The target is immunity protein 51 of a polymorphic toxin system from Acidipropionibacterium. The site considered here spans helices and loops, mixing acidic side chains with nonpolar and uncharged polar ones.

Target sequence: MTEPITVIDFDGGSSVNFDAGTHPADTAVRAAGHEPNGYFWEGLVQYAFPGAEALEMDSEADMFSATGDRAVLEKLAPWLDALLADPDRVSALISQADSDGVEFDD

The binder is a nanobody, numbered sequentially along its chain, and begins as: QGQLVESGGGLVQPGGSLRLSCADAGSTFSNSVLAWYRQAPGKERELVARIYTSGSAYYADFVKGRFTISRDNAKSTLYLQMNSLKPEDTAMYYCARIVIRRREMYVYWGQGTRVTVSA

All structures and binding outcomes here come from computation, with nothing measured. Each round edits the current lead, the best design so far.

## Round 1

Problem: What does Y52F do in the binder's CDR2 loop?

Solution: Predicted binding is weaker. The ring loses its hydroxyl, but neither design is placed reliably enough to explain the effect.

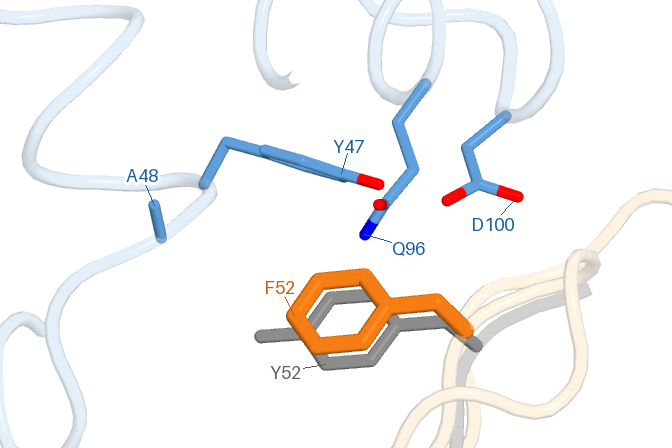
Y52F near target Tyr47 and Gln96, with the old side chain gray, the new one orange and target residues blue. Each close-up shows one of several predicted models, with close polar atoms joined by dashes; only those that persist from model to model count as bonds in the text.

## Round 2

Problem: How does R50S + Y58V fare?

Solution: It is expected to hurt. Two large CDR2 side chains shrink, with no trustworthy pose to show the consequences.

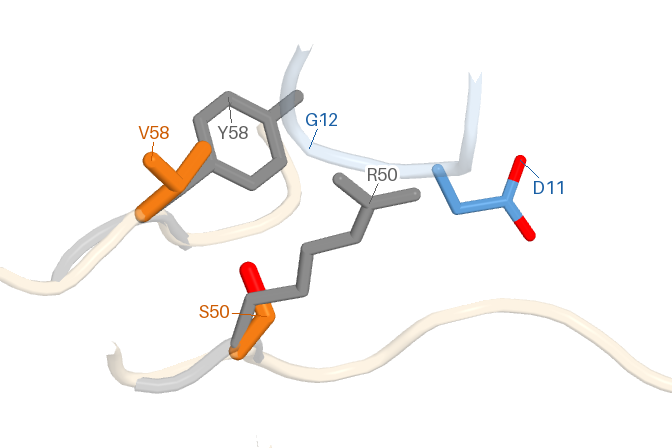
R50S + Y58V near target Asp11 and Gly12, with the old binder laid onto the new pose.

## Round 3

Problem: What about Y58D + I100V + E104D?

Solution: This is a poorer predicted binder. CDR2 gains an acid and two CDR3 side chains shorten, but their contacts are uncertain. The starting design stays.

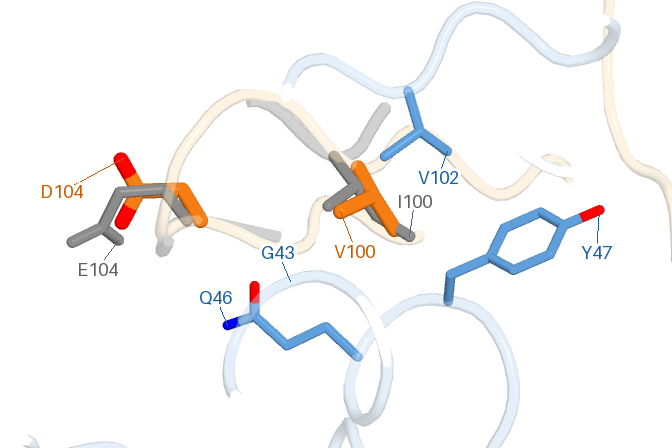
I100V + E104D near target Gln46, Tyr47 and Val102.

## Round 4

Problem: What follows from R50Y + S56N + R101K?

Solution: Predicted binding is stronger, and this becomes the current lead. A credible pose emerges: binder Tyr50 rests on target Pro50 and hydrogen-bonds to Glu53. Binder Asn56 hydrogen-bonds to target Gln96, and binder Lys101 lies against target Glu103. No single edit can take the credit.

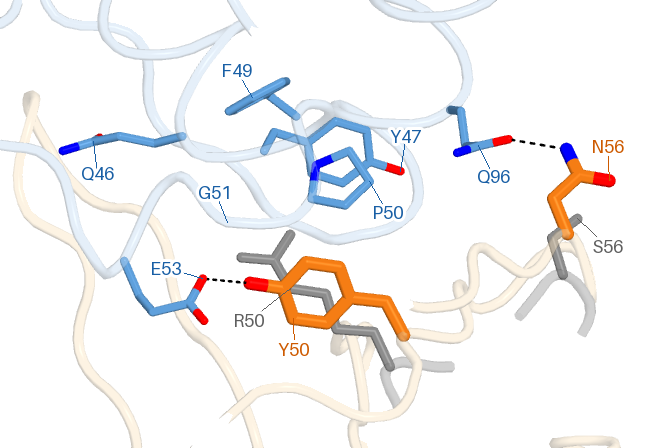
R50Y + S56N near target Pro50, Glu53 and Gln96.

## Round 5

Problem: Does S54L + I100V help or hurt?

Solution: It is expected to hurt. Binder Ser54 had hydrogen-bonded to target Gln96, and binder Ile100 had nestled against target Gln46, Tyr47 and Val102. Leucine's side chain cannot make that bond, a possible cause, though the new pose is unreliable.

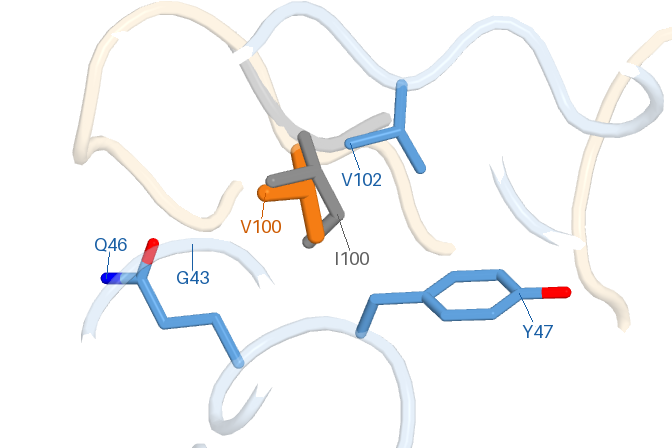
I100V near target Gln46, Tyr47 and Val102.

## Round 6

Problem: What happens with N31V + Y58R?

Solution: Predicted binding is far weaker, and the placement becomes uncertain. Binder Asn31, in CDR1, only grazed the target, whereas Tyr58 covered target Pro50 and hydrogen-bonded to Arg89. An arginine there may be repelled by that positive charge.

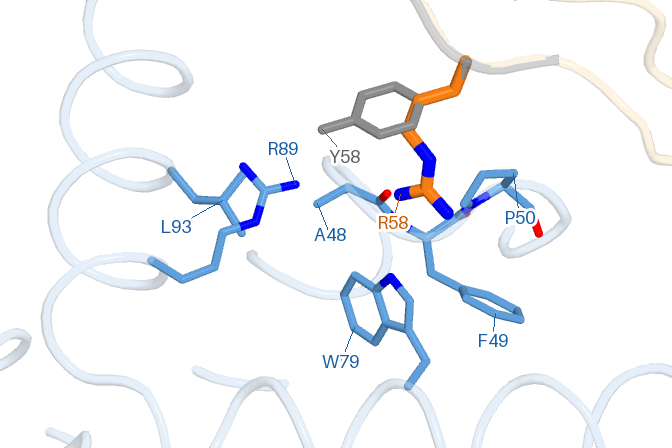
Y58R laid onto the earlier pose, near target Pro50 and Arg89.

## Round 7

Problem: How does Y50R + Y52F + T53S compare?

Solution: Predicted binding is about the same, so the current lead stays. Binder Arg50 forms a salt bridge with target Glu53 and bonds to the Tyr47 backbone. Binder Phe52 gives up tyrosine's bond to that backbone and its packing against target Asp100, while binder Ser53 keeps threonine's bonds to Asp100. Gains and losses may cancel.

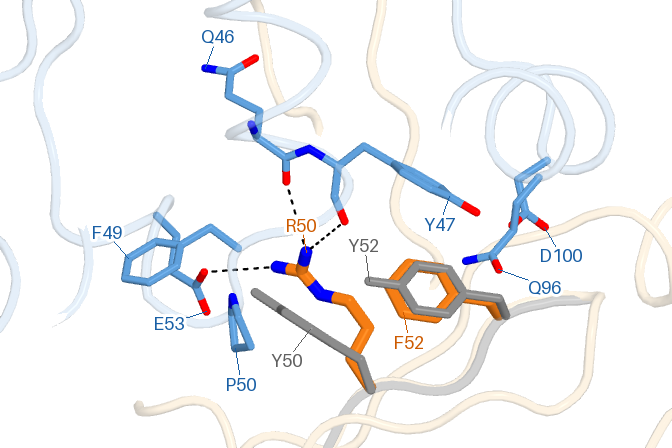
Y50R + Y52F near target Tyr47, Glu53 and Asp100.

## Round 8

Problem: What does E104G do alone?

Solution: The variant is predicted to bind far more weakly, and has no dependable pose. Binder Glu104 only brushed target Gln46, so contacts do not explain this. Glycine may loosen CDR3 in this background.

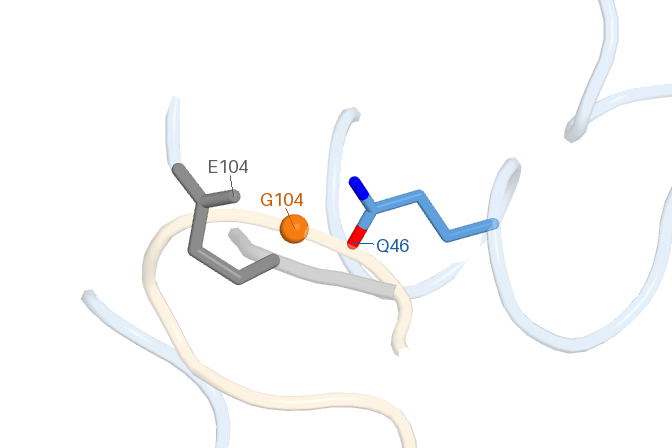
E104G laid onto the earlier pose, near target Gln46.

## Round 9

Problem: What comes of Y50R + T53S + E104G?

Solution: It is predicted to bind better and becomes the current lead. Binder Arg50 trades tyrosine's contacts for a salt bridge with target Glu53 and bonds to the Gln46 and Tyr47 backbones. The binder's Ser53 and Gly104 keep their predecessors' contacts. Binder Lys101 gains a salt bridge with target Glu103 and a bond to the Gly101 backbone, although binder Arg102 loses its backbone bond to Glu103. The effect of E104G seems to depend on the edits around it.

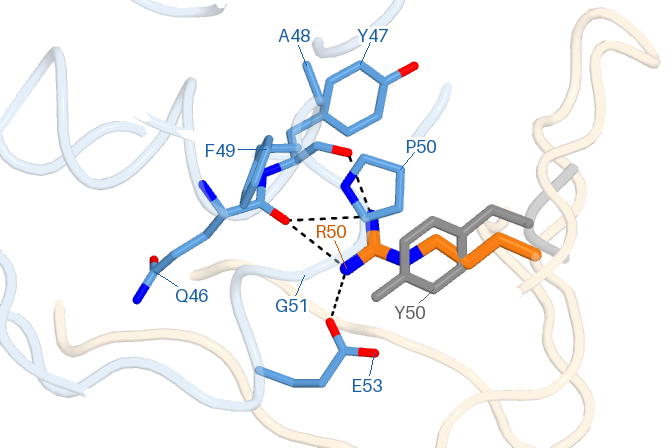
Y50R near target Gln46, Tyr47 and Glu53.

## Round 10

Problem: Where does I100V + V107I take CDR3?

Solution: This is a better predicted binder, and both edits carry forward. Binder Val100 retains isoleucine's packing and backbone bond to target Glu103. Binder Ile107 reaches target Glu53, where valine had no lasting contact, and binder Arg102 regains its backbone bond. The extra reach may help, but neither edit is isolated.

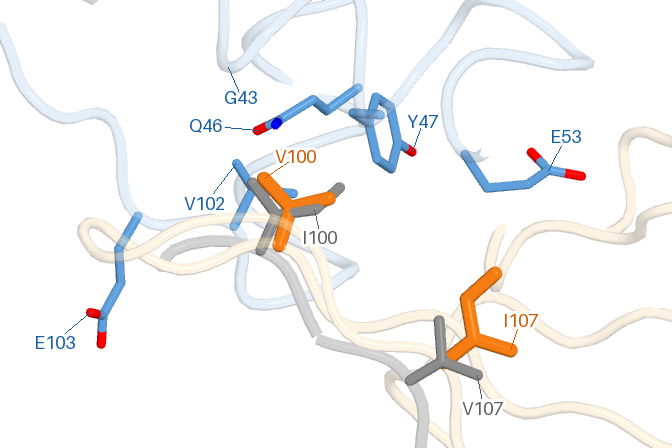
I100V + V107I near target Tyr47, Glu53 and Glu103.

## Round 11

Problem: How does S54A + R102Y + G104Y fare?

Solution: Predicted binding is far weaker. Binder positions 54 and 104 still only skim the target, and Tyr102 adds a bond to target Glu103. However, binder Lys101 loses its bond to target Gly101, and removing a positive charge beside target Glu103 and Asp105 may be costly.

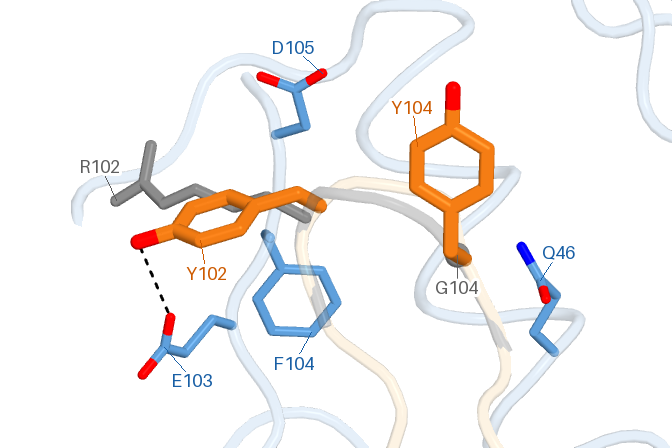
R102Y + G104Y near target Gln46, Glu103 and Asp105.

## Round 12

Problem: What is the effect of R50L + M105Y?

Solution: It is expected to hurt badly. Binder Leu50 loses arginine's links to target Tyr47 and Glu53, and binder Tyr52 loses its bond to Tyr47. Binder Tyr105 keeps methionine's contacts with target Gln46 and Glu53 but misses Ala52. Either edit could be responsible.

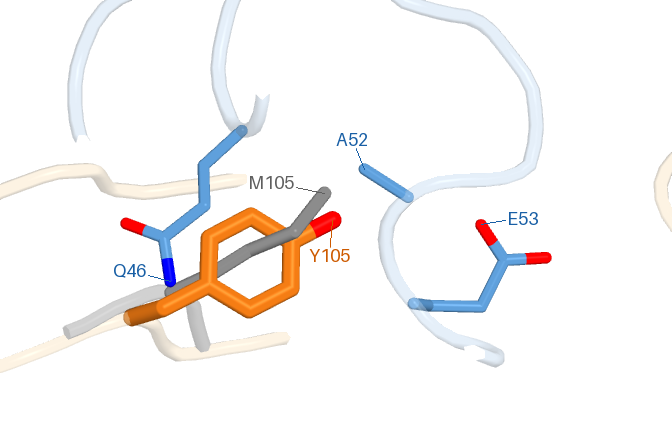
M105Y near target Gln46, Ala52 and Glu53.

## Round 13

Problem: What does R50Y do by itself?

Solution: The design is predicted to bind worse. Binder Tyr50 meets target Pro50 and hydrogen-bonds to Glu53, replacing the salt bridge and the bond to the Tyr47 backbone. Arginine seems better suited to these oxygens, so round 4 may owe its gain to the other edits.

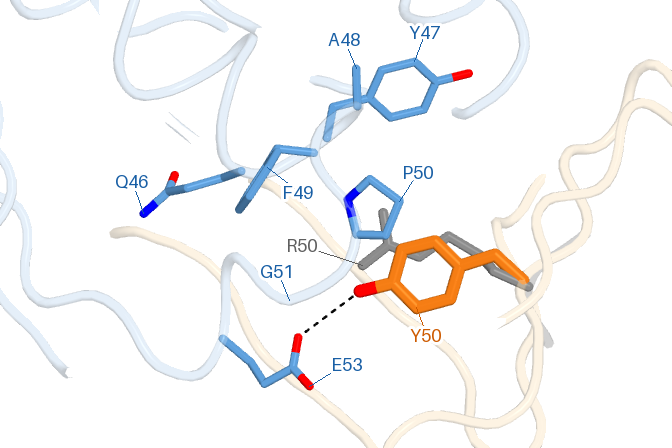
R50Y near target Tyr47, Pro50 and Glu53.

## Round 14

Problem: What about Y58R + R102N?

Solution: This is a far poorer predicted binder. Binder Arg58 still lies against target Pro50, but binder Asn102 exchanges its contacts with target Glu103 and Asp105 for a backbone bond to Asp105. Binder Lys101 also loses its salt bridge, suggesting a poorer match to this acidic loop.

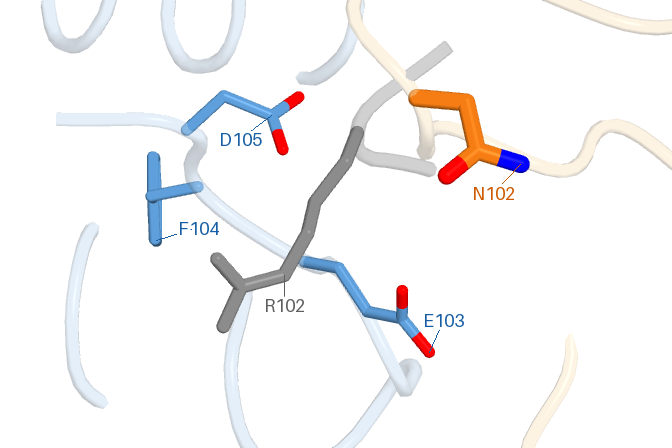
R102N near target Glu103 and Asp105.

## Round 15

Problem: What follows from R50K + Y52R + Y58P?

Solution: Predicted binding is much weaker, with no reliable placement. The replaced side chains had engaged target Tyr47, Pro50, Glu53 and Gln96. Losing both aromatic rings probably strips away packing, and proline may distort the backbone.

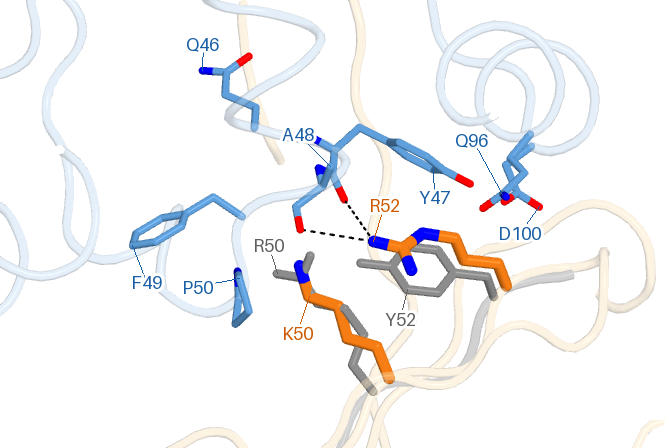
R50K + Y52R near target Tyr47, Pro50 and Gln96.

## Round 16

Problem: Does R50M + Y52L + S54N help or hurt?

Solution: It is expected to hurt. Binder Met50 settles against target Ala48 and Pro50, and binder Leu52 against target Tyr47, but both lose their polar bonds. Binder Asn54 gains a bond to target Gln96 as binder Asn56 loses one, apparently too little compensation.

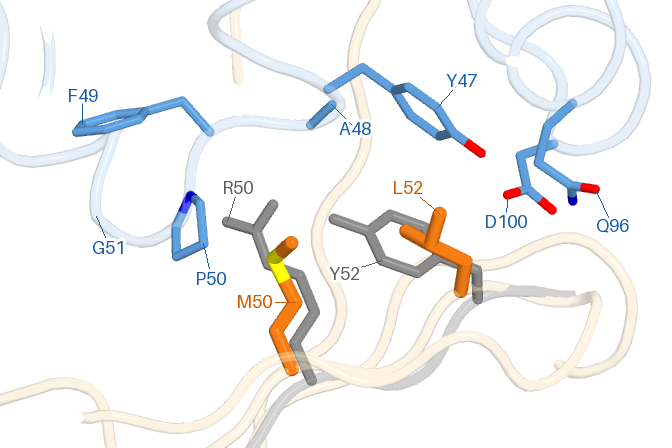
R50M + Y52L near target Tyr47, Ala48 and Pro50.

## Round 17

Problem: What does Y52F do to the current lead?

Solution: It is predicted to bind more tightly, and the edit is kept. Binder Phe52 still presses against target Tyr47 and Gln96, but the hydroxyl's bond disappears, as does binder Arg50's salt bridge. These contacts do not explain the gain. The same edit was predicted to hurt in round 1, so background matters.

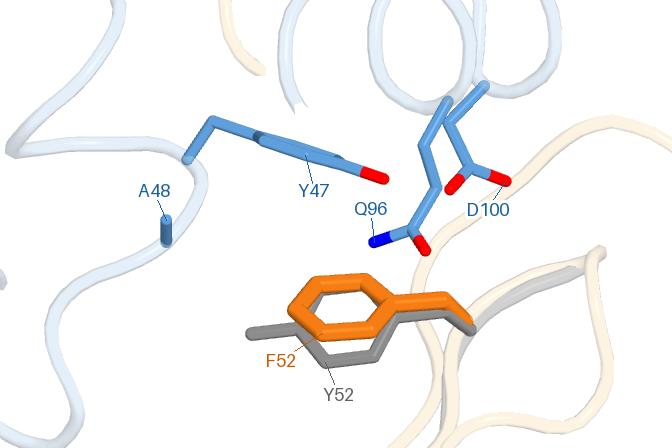
Y52F near target Tyr47, Gln96 and Asp100.

## Round 18

Problem: How does Y58D + G104R compare?

Solution: It is predicted to bind far worse. Binder Arg104, like glycine, only brushes target Gln46. Binder Asp58 hardly reaches target Pro50, and binder Leu47 loses its packing there too. A short acid probably suits this nonpolar patch poorly.

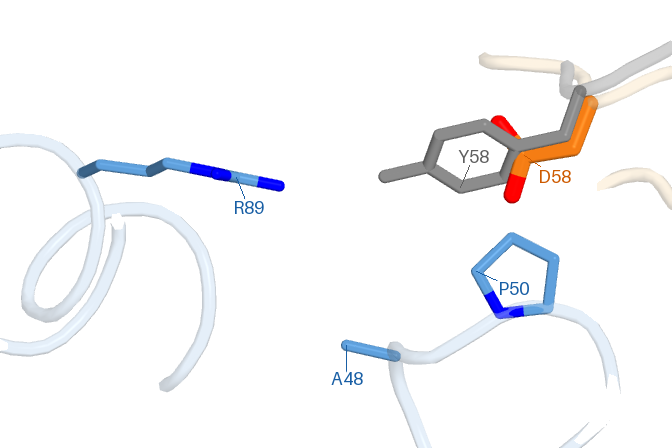
Y58D near target Ala48, Pro50 and Arg89.

## What the target wants

The best design comes from round 17 and is a far better predicted binder than the start. It carries Y52F + T53S + S56N + I100V + R101K + E104G + V107I.

Final sequence: QGQLVESGGGLVQPGGSLRLSCADAGSTFSNSVLAWYRQAPGKERELVARIFSSGNAYYADFVKGRFTISRDNAKSTLYLQMNSLKPEDTAMYYCARIVVKRRGMYIYWGQGTRVTVSA

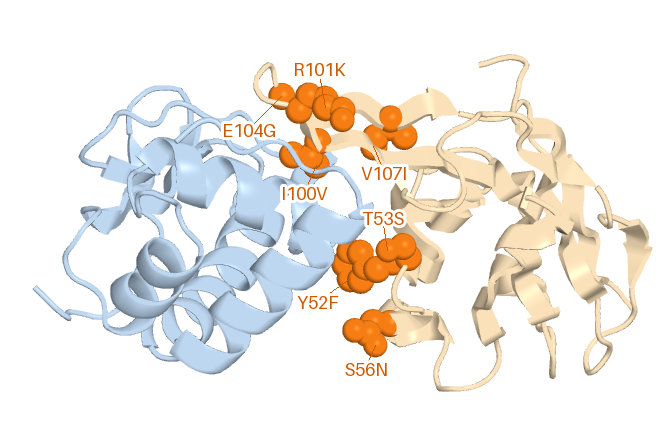
The final complex, with the target pale blue, the binder pale orange and side chains changed from the start as orange spheres.

In CDR2, the predictions favor arginine at 50, bonding to the target's Tyr47 backbone, and aromatic rings at 52 and 58, covering target Tyr47 and Pro50. Small polar residues at binder 53, 54 and 56 bond to target Asp100 and Gln96.

In CDR3, they favor nonpolar side chains at 100, 105 and 107, against target Gln46, Tyr47 and Glu53. Positive charges at binder 101 and 102 face target Glu103 and Asp105. From the framework, Tyr37 bonds to target Glu53 and Leu47 helps cover target Pro50.

The predictions disfavor nonpolar replacements at binder 50, charges at 58 and loss of arginine at 102, though all of these come from combined edits. Edits at 52 and 104 need judging afresh in each background.